Tuning a minibinder against a Thermoanaerobacterium TrkA-C domain protein

The target is a TrkA-C domain-containing protein from Thermoanaerobacterium.

Target sequence: MANVDESDDVAKILFEMPVAVGSFVDGKKLKDIEWPHSCLVVGIKRGGKEIIPKGNTKILAGDYIVLLGNEKDVVDIKNNIRKMTEI

Starting binder: QSFTYNNAWGEDDGGPDIVTITFTAPPSEEFYKEMEEIAKIILKYHPQLKLIEIDVEKAIIKFEIV

Folding the sequences together gives this model.
Amino acid sequence: MANVDESDDVAKILFEMPVAVGSFVDGKKLKDIEWPHSCLVVGIKRGGKEIIPKGNTKILAGDYIVLLGNEKDVVDIKNNIRKMTEI
Amino acid sequence: QSFTYNNAWGEDDGGPDIVTITFTAPPSEEFYKEMEEIAKIILKYHPQLKLIEIDVEKAIIKFEIV
């Protein structure tokens, strides 16, 4: 029996990335950022509140960007996001 | 199969707040199940969202902010 579901990426996880002061994304709108295609921004945590993201939502220093992605992609996603959220 | 996410966000046109997630993938049962899984995760994370539509032909998921 040919079973090719080794490519089945069923394990999805949520993870958070902090936004540094002076980073590229600090002060940018979500829609103006080129996000990795392997992840989805599902939230922003700011001051103990969870913000539902919209295209016009600005990212601010001290935010945590909440991302959804397949577990197998997380290392690559984090590497790409870090380029934008760290100095 | 991997699906491409677009962080397309809802329009603010004076009606109920709508959040739209757009994907790049051809329609399939497998892709529809992927969208359902993502919708469940998002609804659990944001309980103030209400699922309006999953449309595999348009490759979108729509939510209303209640």

Every structure and binding outcome here is a computed prediction, with no experimental measurement behind it.

1. Q: Is the S2E/D17E mutant a stronger binder than the starting design? A: No, it is predicted to bind about as well. The binder's loop residues Ser2 and Asp17 only graze target Lys72 and Lys54, and neither glutamate finds a lasting partner. Placing an acid near a lysine does not guarantee a salt bridge. The starting design remains the parent, meaning the best design so far, on which each new mutant is built.

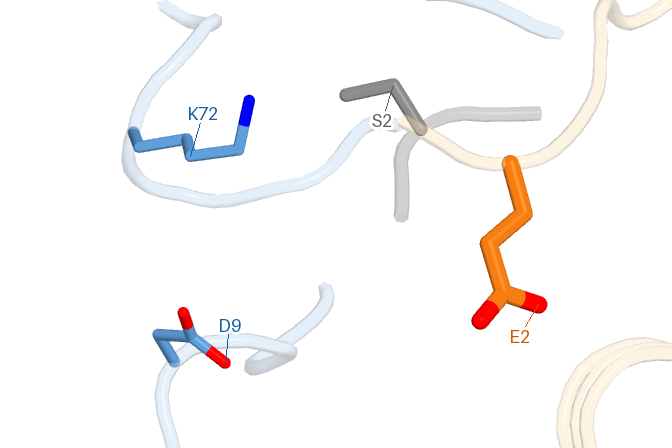
S2E near target Asp9 and Lys72, with the old side chain in gray, the new one in orange and target residues in blue. These views use one predicted model apiece and draw its polar contacts as dashes; the text follows the consensus of the predictions, so the two can differ.

2. Q: Does N7A/E37Q/I42V improve affinity for the target? A: No, predicted affinity is steady, and the parent stays. In the binder's loop, Ala7 keeps target Leu40 but gives up Asn7's contact with Trp35 and its hydrogen bond to the Val41 backbone. On the helix, Gln37 trades a salt bridge with target Lys12 for a hydrogen bond to Ser7, while the smaller valine at 42 only brushes the target's Val42. Binder Phe3 and Tyr5 form new backbone hydrogen bonds with target Ser38, which may offset the losses.

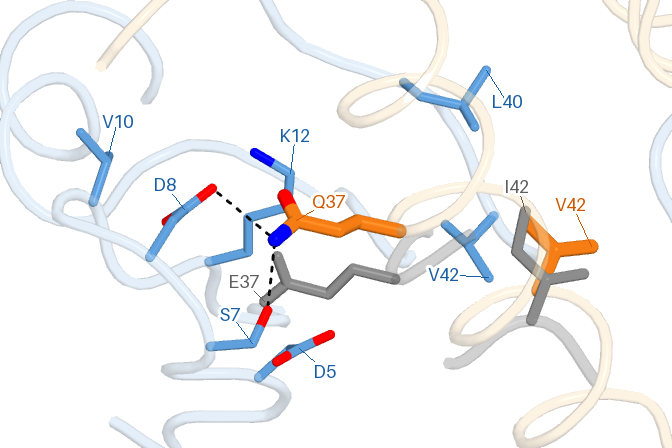
E37Q and I42V with target Ser7, Lys12, Leu40 and Val42.

3. Q: If we swap in S2G/F3Y/W9Y, does the binder hold on any differently? A: Not really; its modelled hold is much the same, and the swaps are left behind. All three lie in loop regions. Trp9 rests against target Val41, Pro53 and Lys54, whereas the smaller Tyr9 keeps only Lys54. Gly2 hardly meets the target, but Tyr3 settles against target Ser38, perhaps making up some of the difference.

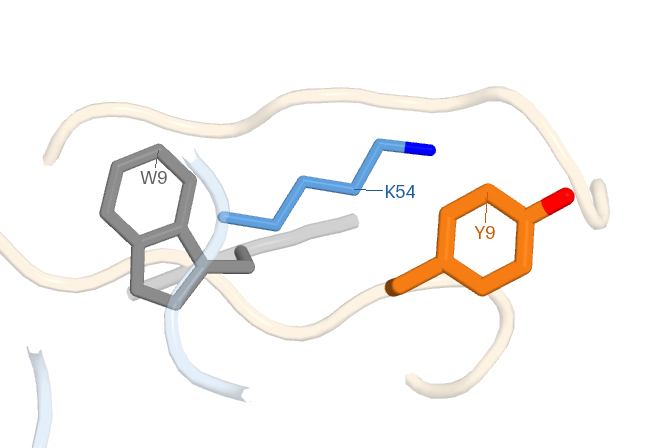
W9Y beside target Lys54, with the old binder laid onto the new pose.

4. Q: Is complex formation favored or disfavored by E37G/I41L? A: Disfavored, the prediction says, so the parent stands. Glycine removes both the packing and the salt bridge between binder Glu37 and target Lys12. One helical turn along, Leu41 retains target Lys12 and Leu68 but misses Leu14, which Ile41 reaches. Thinner packing could explain the drop, as could glycine's tendency to loosen a helix.

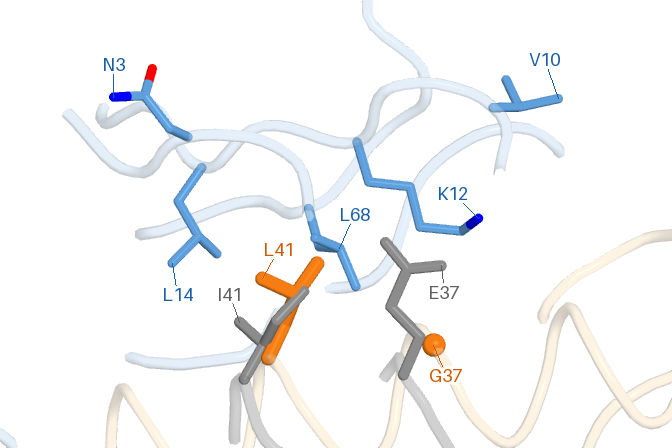
I41L and E37G with target Val10, Lys12, Leu14 and Leu68.

5. Q: Is A8N/E37Q/H46L a stronger or weaker binder than the parent? A: Stronger, as computed, and it becomes the new parent. Gln37 loses the salt bridge but still lies against target Lys12, adding contact with Ser7 and a hydrogen bond to the Val10 backbone. In the loop after the helix, His46's hydrogen bond to the backbone of target Val42 goes, and Leu46 leans on target Glu50 as well as Ile52. Binder position 8 stays clear of the interface, while binder Gln1 and Glu11 pick up target Asn70 and Lys31. No single swap can take the credit, but the salt bridge at 37 appears dispensable.

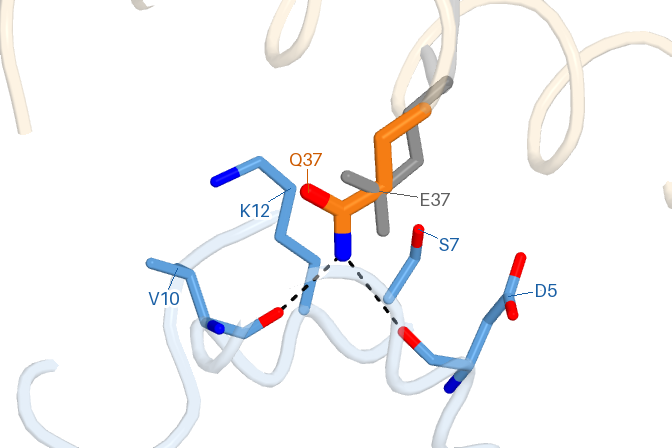
E37Q with target Asp5, Ser7, Val10 and Lys12.

6. Q: Is the D13L/I21V/Y45M mutant a stronger binder? A: No, it is expected to bind about as well, leaving the parent unchanged. On the helix, Met45 preserves Tyr45's contacts with target Leu14, Val42 and Val66 and drops only Glu50, suggesting that covering the hydrophobic patch matters more than having a ring. On the first strand, Val21 meets target Leu40 as Ile21 does. Loop position 13 has no regular partner before or after.

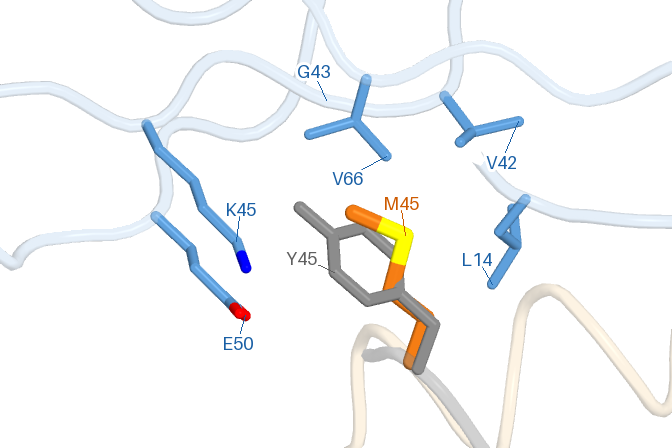
Y45M with target Leu14, Val42, Glu50 and Val66.

7. Q: Does Y5F/Q37K/L49E improve the binder's affinity? A: No, predicted affinity drops sharply, and the mutant is set aside. It cannot be placed reliably on the target, so there are no new contacts to read. In the parent, loop residue Tyr5 runs along target His37 to Leu40, helical Gln37 sits against target Lys12, and Leu49 on the second strand covers target Ile52. Lys37 might repel Lys12, Glu49 would bring a charge to a greasy contact, and Phe5 lacks a hydroxyl. Any of these could contribute.

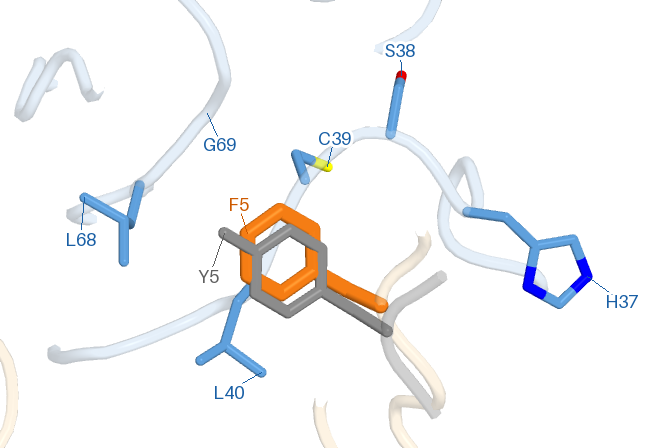
Y5F with target His37, Ser38, Cys39, Leu40 and Leu68.

8. Q: With N8D/G15D swapped in, does the binder grip the target any differently? A: Yes, it is predicted to hold on better, and both swaps pass into the parent. Neither loop position makes a lasting target contact, before or after, so direct contacts do not explain the gain. Between them, however, binder Asp12 now nestles against target Gly55 and Asn56 and hydrogen-bonds to the Asn56 backbone, while binder Glu11 leaves target Lys31. The swaps may favor a loop shape that presents Asp12 better.

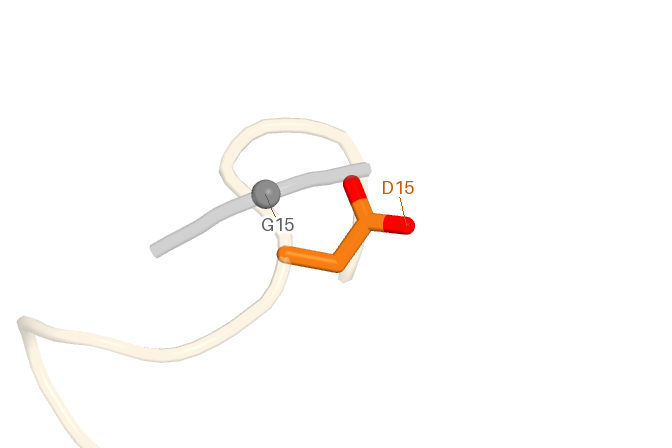
G15D, with no target residue close enough to be drawn.

9. Q: Does I38E/I42F favor or disfavor formation of the complex? A: It strongly disfavors it in the model, so the parent is kept. The helix's Ile38 lies against target Lys12 and Leu68; Glu38 forms a salt bridge with the lysine but abandons the leucine. Bulky Phe42 leaves the target's Val42 for Lys12, Leu40 and Leu68. The binder shifts, pulling its Asn7 off target Trp35, Cys39 and Leu40. A new charge pair seems poor compensation for a disturbed hydrophobic fit.

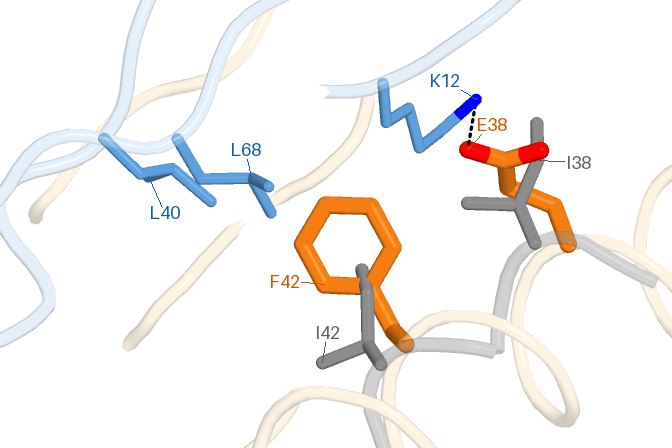
I42F and I38E with target Lys12, Leu40 and Leu68, the old binder overlaid on the new pose.

10. Q: Does D12W/Q37D/I65Y bind more strongly or more weakly than the parent? A: Far more weakly, by prediction, and it goes no further. Binder Asp12 has a salt bridge with target Lys31 alongside its Gly55 and Asn56 contacts, but Trp12 merely rests on Asn56. On the helix, the short Asp37 no longer reaches target Lys12. Tyr65 on the third strand keeps the contact with target Ile52, so the first two swaps are the likelier causes.

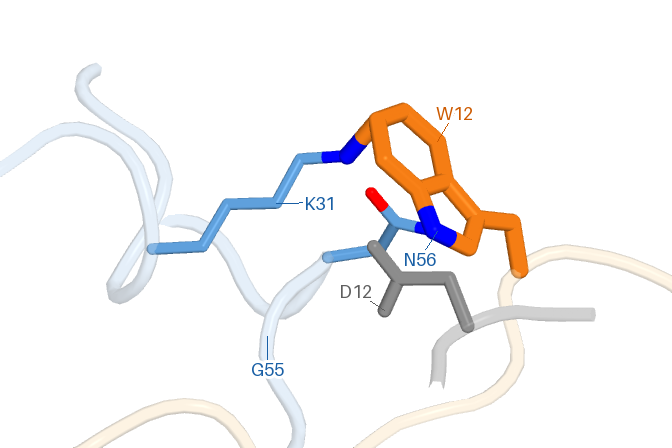
D12W with target Lys31, Gly55 and Asn56.

11. Q: Is N7S/D12K a stronger binder? A: No, it is computed to be much weaker, and the parent stays. Asn7 hydrogen-bonds to the target backbone at Cys39 and Val41 while touching Trp35 and Leu40; the shorter Ser7 keeps only the Val41 bond. Lys12 on the binder loses all of Asp12's contacts, plausibly because it carries the same charge as target Lys31. Binder Trp9 also slides from target Leu30, Val41 and Gly55 toward Val42 and Ile52.

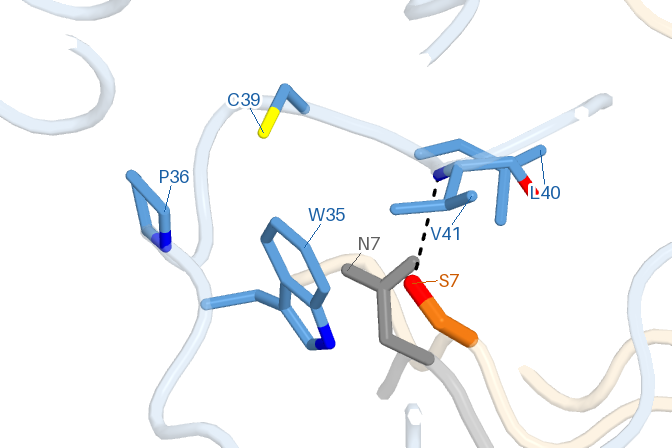
N7S with target Trp35, Cys39, Leu40 and Val41.

12. Q: Does affinity improve with N7A/I52L? A: No, modelled affinity falls steeply, and neither swap is kept. Ala7 still touches target Leu40, but a methyl group cannot supply asparagine's hydrogen bonds, and binder Tyr5 moves its backbone pairing from target His37 to Ser38. The binder's own position 52, on the second strand, has no lasting target contact with either side chain. N7A is the obvious suspect, yet mutant 2 tolerates it with a similar rearrangement. Its cost may depend on the surrounding sequence, or I52L may disturb the binder's fold.

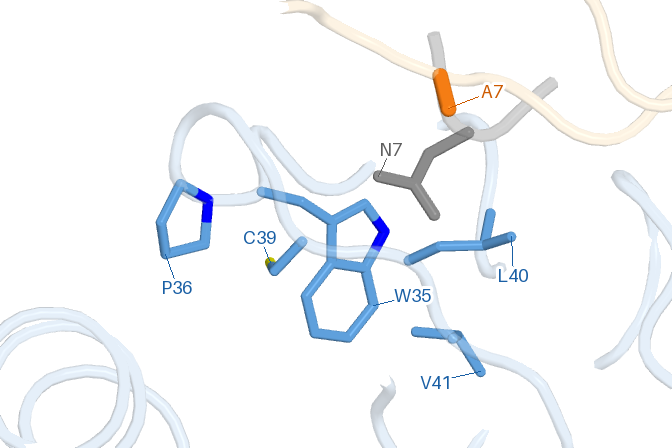
N7A with target Trp35, Cys39, Leu40 and Val41.

13. Q: If we bring in T4Y/W9F/Q37I, does the binder's hold change? A: Yes, its predicted hold loosens, so the parent remains. Tyr4 keeps the contact with target His37, and Ile37 the one with target Lys12. Phe9 covers Trp9's patch and adds target Lys31 and Trp35, but it has no ring NH, and the hydrogen bond to the Val41 backbone disappears. Binder Asp12 also lets go of target Gly55 and Asn56. The loop's hydrogen bonds may be worth more than the extra packing.

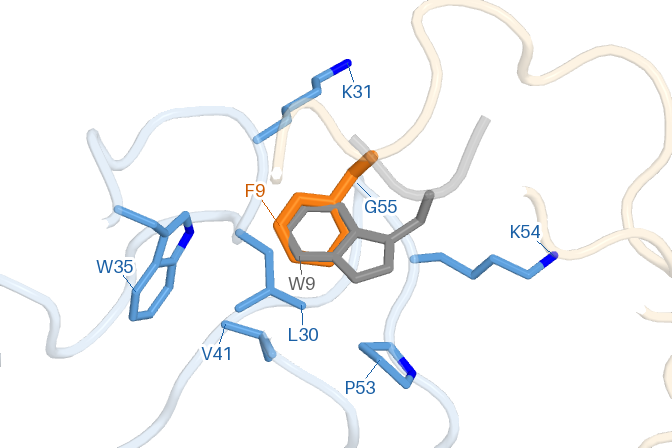
W9F with target Leu30, Lys31, Trp35, Val41, Pro53, Lys54 and Gly55.

14. Q: Is the complex favored or disfavored by Y5W/I21V/Q37E? A: Heavily disfavored in the prediction, and the swaps are dropped. Trp5 retains Tyr5's contacts and extends to target Lys12 and Leu68, Val21 stays on target Leu40, and Glu37 restores the salt bridge to Lys12. These contacts do not explain the loss, although binder Asp12 does lose target Gly55 and its bond to Asn56. Since Val21 and Glu37 are both tolerated in earlier designs, crowding by the large Trp5 is one possibility.

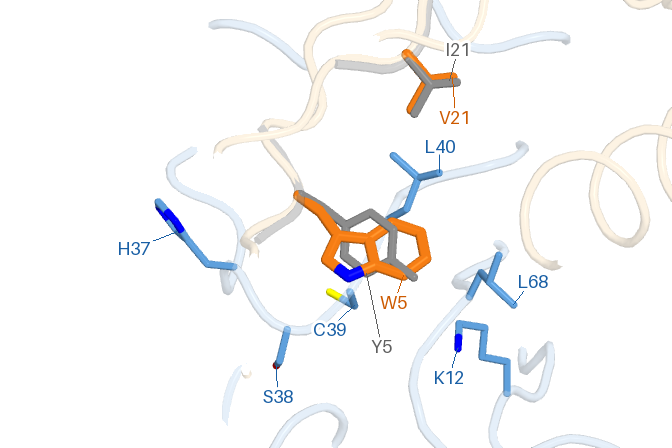
Y5W and I21V with target Lys12, His37, Ser38, Cys39, Leu40 and Leu68.

15. Q: Is Y5I/N7V stronger or weaker than the parent? A: Much weaker, as modelled, so the parent stands. Ile5 keeps the backbone pairing with target His37 and the neighboring packing, and adds Leu68. Val7, whose side chain cannot hydrogen-bond, only skims target Leu40. The binder moves, with Thr4 leaving target His37 and Trp9 leaving target Val41. A new salt bridge from binder Asp17 to target Lys54 apparently cannot replace those anchors.

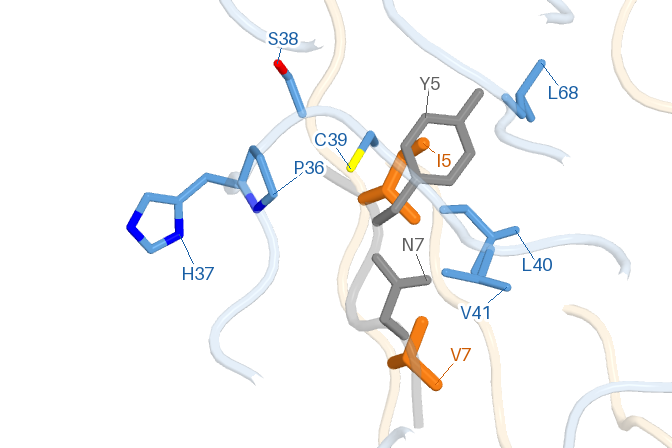
Y5I and N7V with target His37, Cys39, Leu40, Val41 and Leu68.

16. Q: Is the D12K/Q48K/E57N mutant a stronger binder? A: No, it is predicted to be weaker, and the parent is retained. All three swaps are in loops. Lysine at 12 again forfeits target Lys31, Gly55 and Asn56, Lys48 loses Gln48's contact with target Ile52, and position 57 stays off the interface. The binder repositions, with Tyr5 pairing to the backbone of target Cys39 instead of His37. Every mutant that replaces Asp12 fares worse, though none changes it alone.

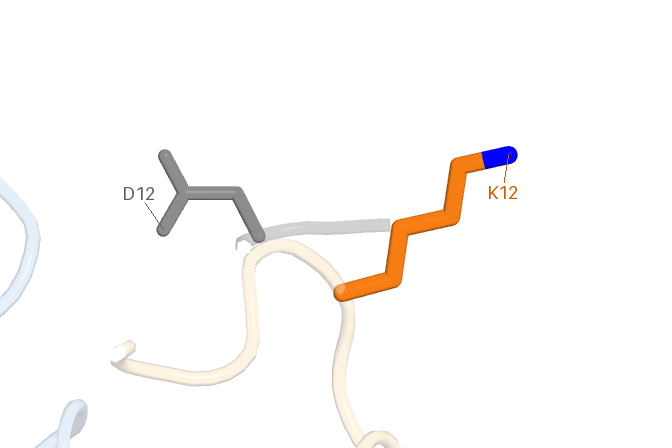
D12K with the old binder laid onto the new pose and no target residue near enough to be drawn.

The best design overall is mutant 8, which carries A8D/G15D/E37Q/H46L relative to the start. It is predicted to bind far better than the starting design, and its interface is modelled with confidence.

Final binder: QSFTYNNDWGEDDGDPDIVTITFTAPPSEEFYKEMEQIAKIILKYLPQLKLIEIDVEKAIIKFEIV

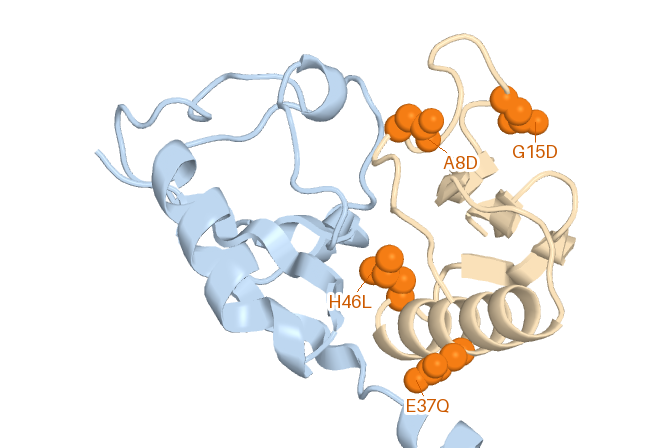
The final complex, with the target in pale blue, the binder in pale orange and side chains that differ from the start as orange spheres.

What does this target want from a binder? The predictions favor a loop that hydrogen-bonds to the target's backbone: binder Tyr5 to His37, Asn7 to Cys39 and Val41, Trp9 to Val41, and Asp12 to Asn56. That suggests a medium-sized aromatic at 5, a small amide at 7, an aromatic that can donate a hydrogen bond at 9, and an acid at 12 to meet target Lys31. Aspartates at binder positions 8 and 15 help as a pair, apparently indirectly.

Along the helix, the predictions favor aliphatic side chains at 38, 41 and 42, facing target Leu14, Val42, Leu68 and Lys12. Position 45 accepts tyrosine or methionine, and a neutral glutamine serves at 37. Beyond the helix, the best design sets Leu46 against target Glu50 and gathers Gln48, Leu49 and Ile65 around target Ile52.

The predictions disfavor designs that put charge into hydrophobic contacts at binder positions 38 or 49, add bulk at 5 or 42, shorten 37 to glycine or aspartate, or replace Asp12, and usually those that replace Asn7. Each warning comes from swaps made in combination, but together they suggest protecting the loop's hydrogen bonds and the helix's fit before reaching for extra salt bridges.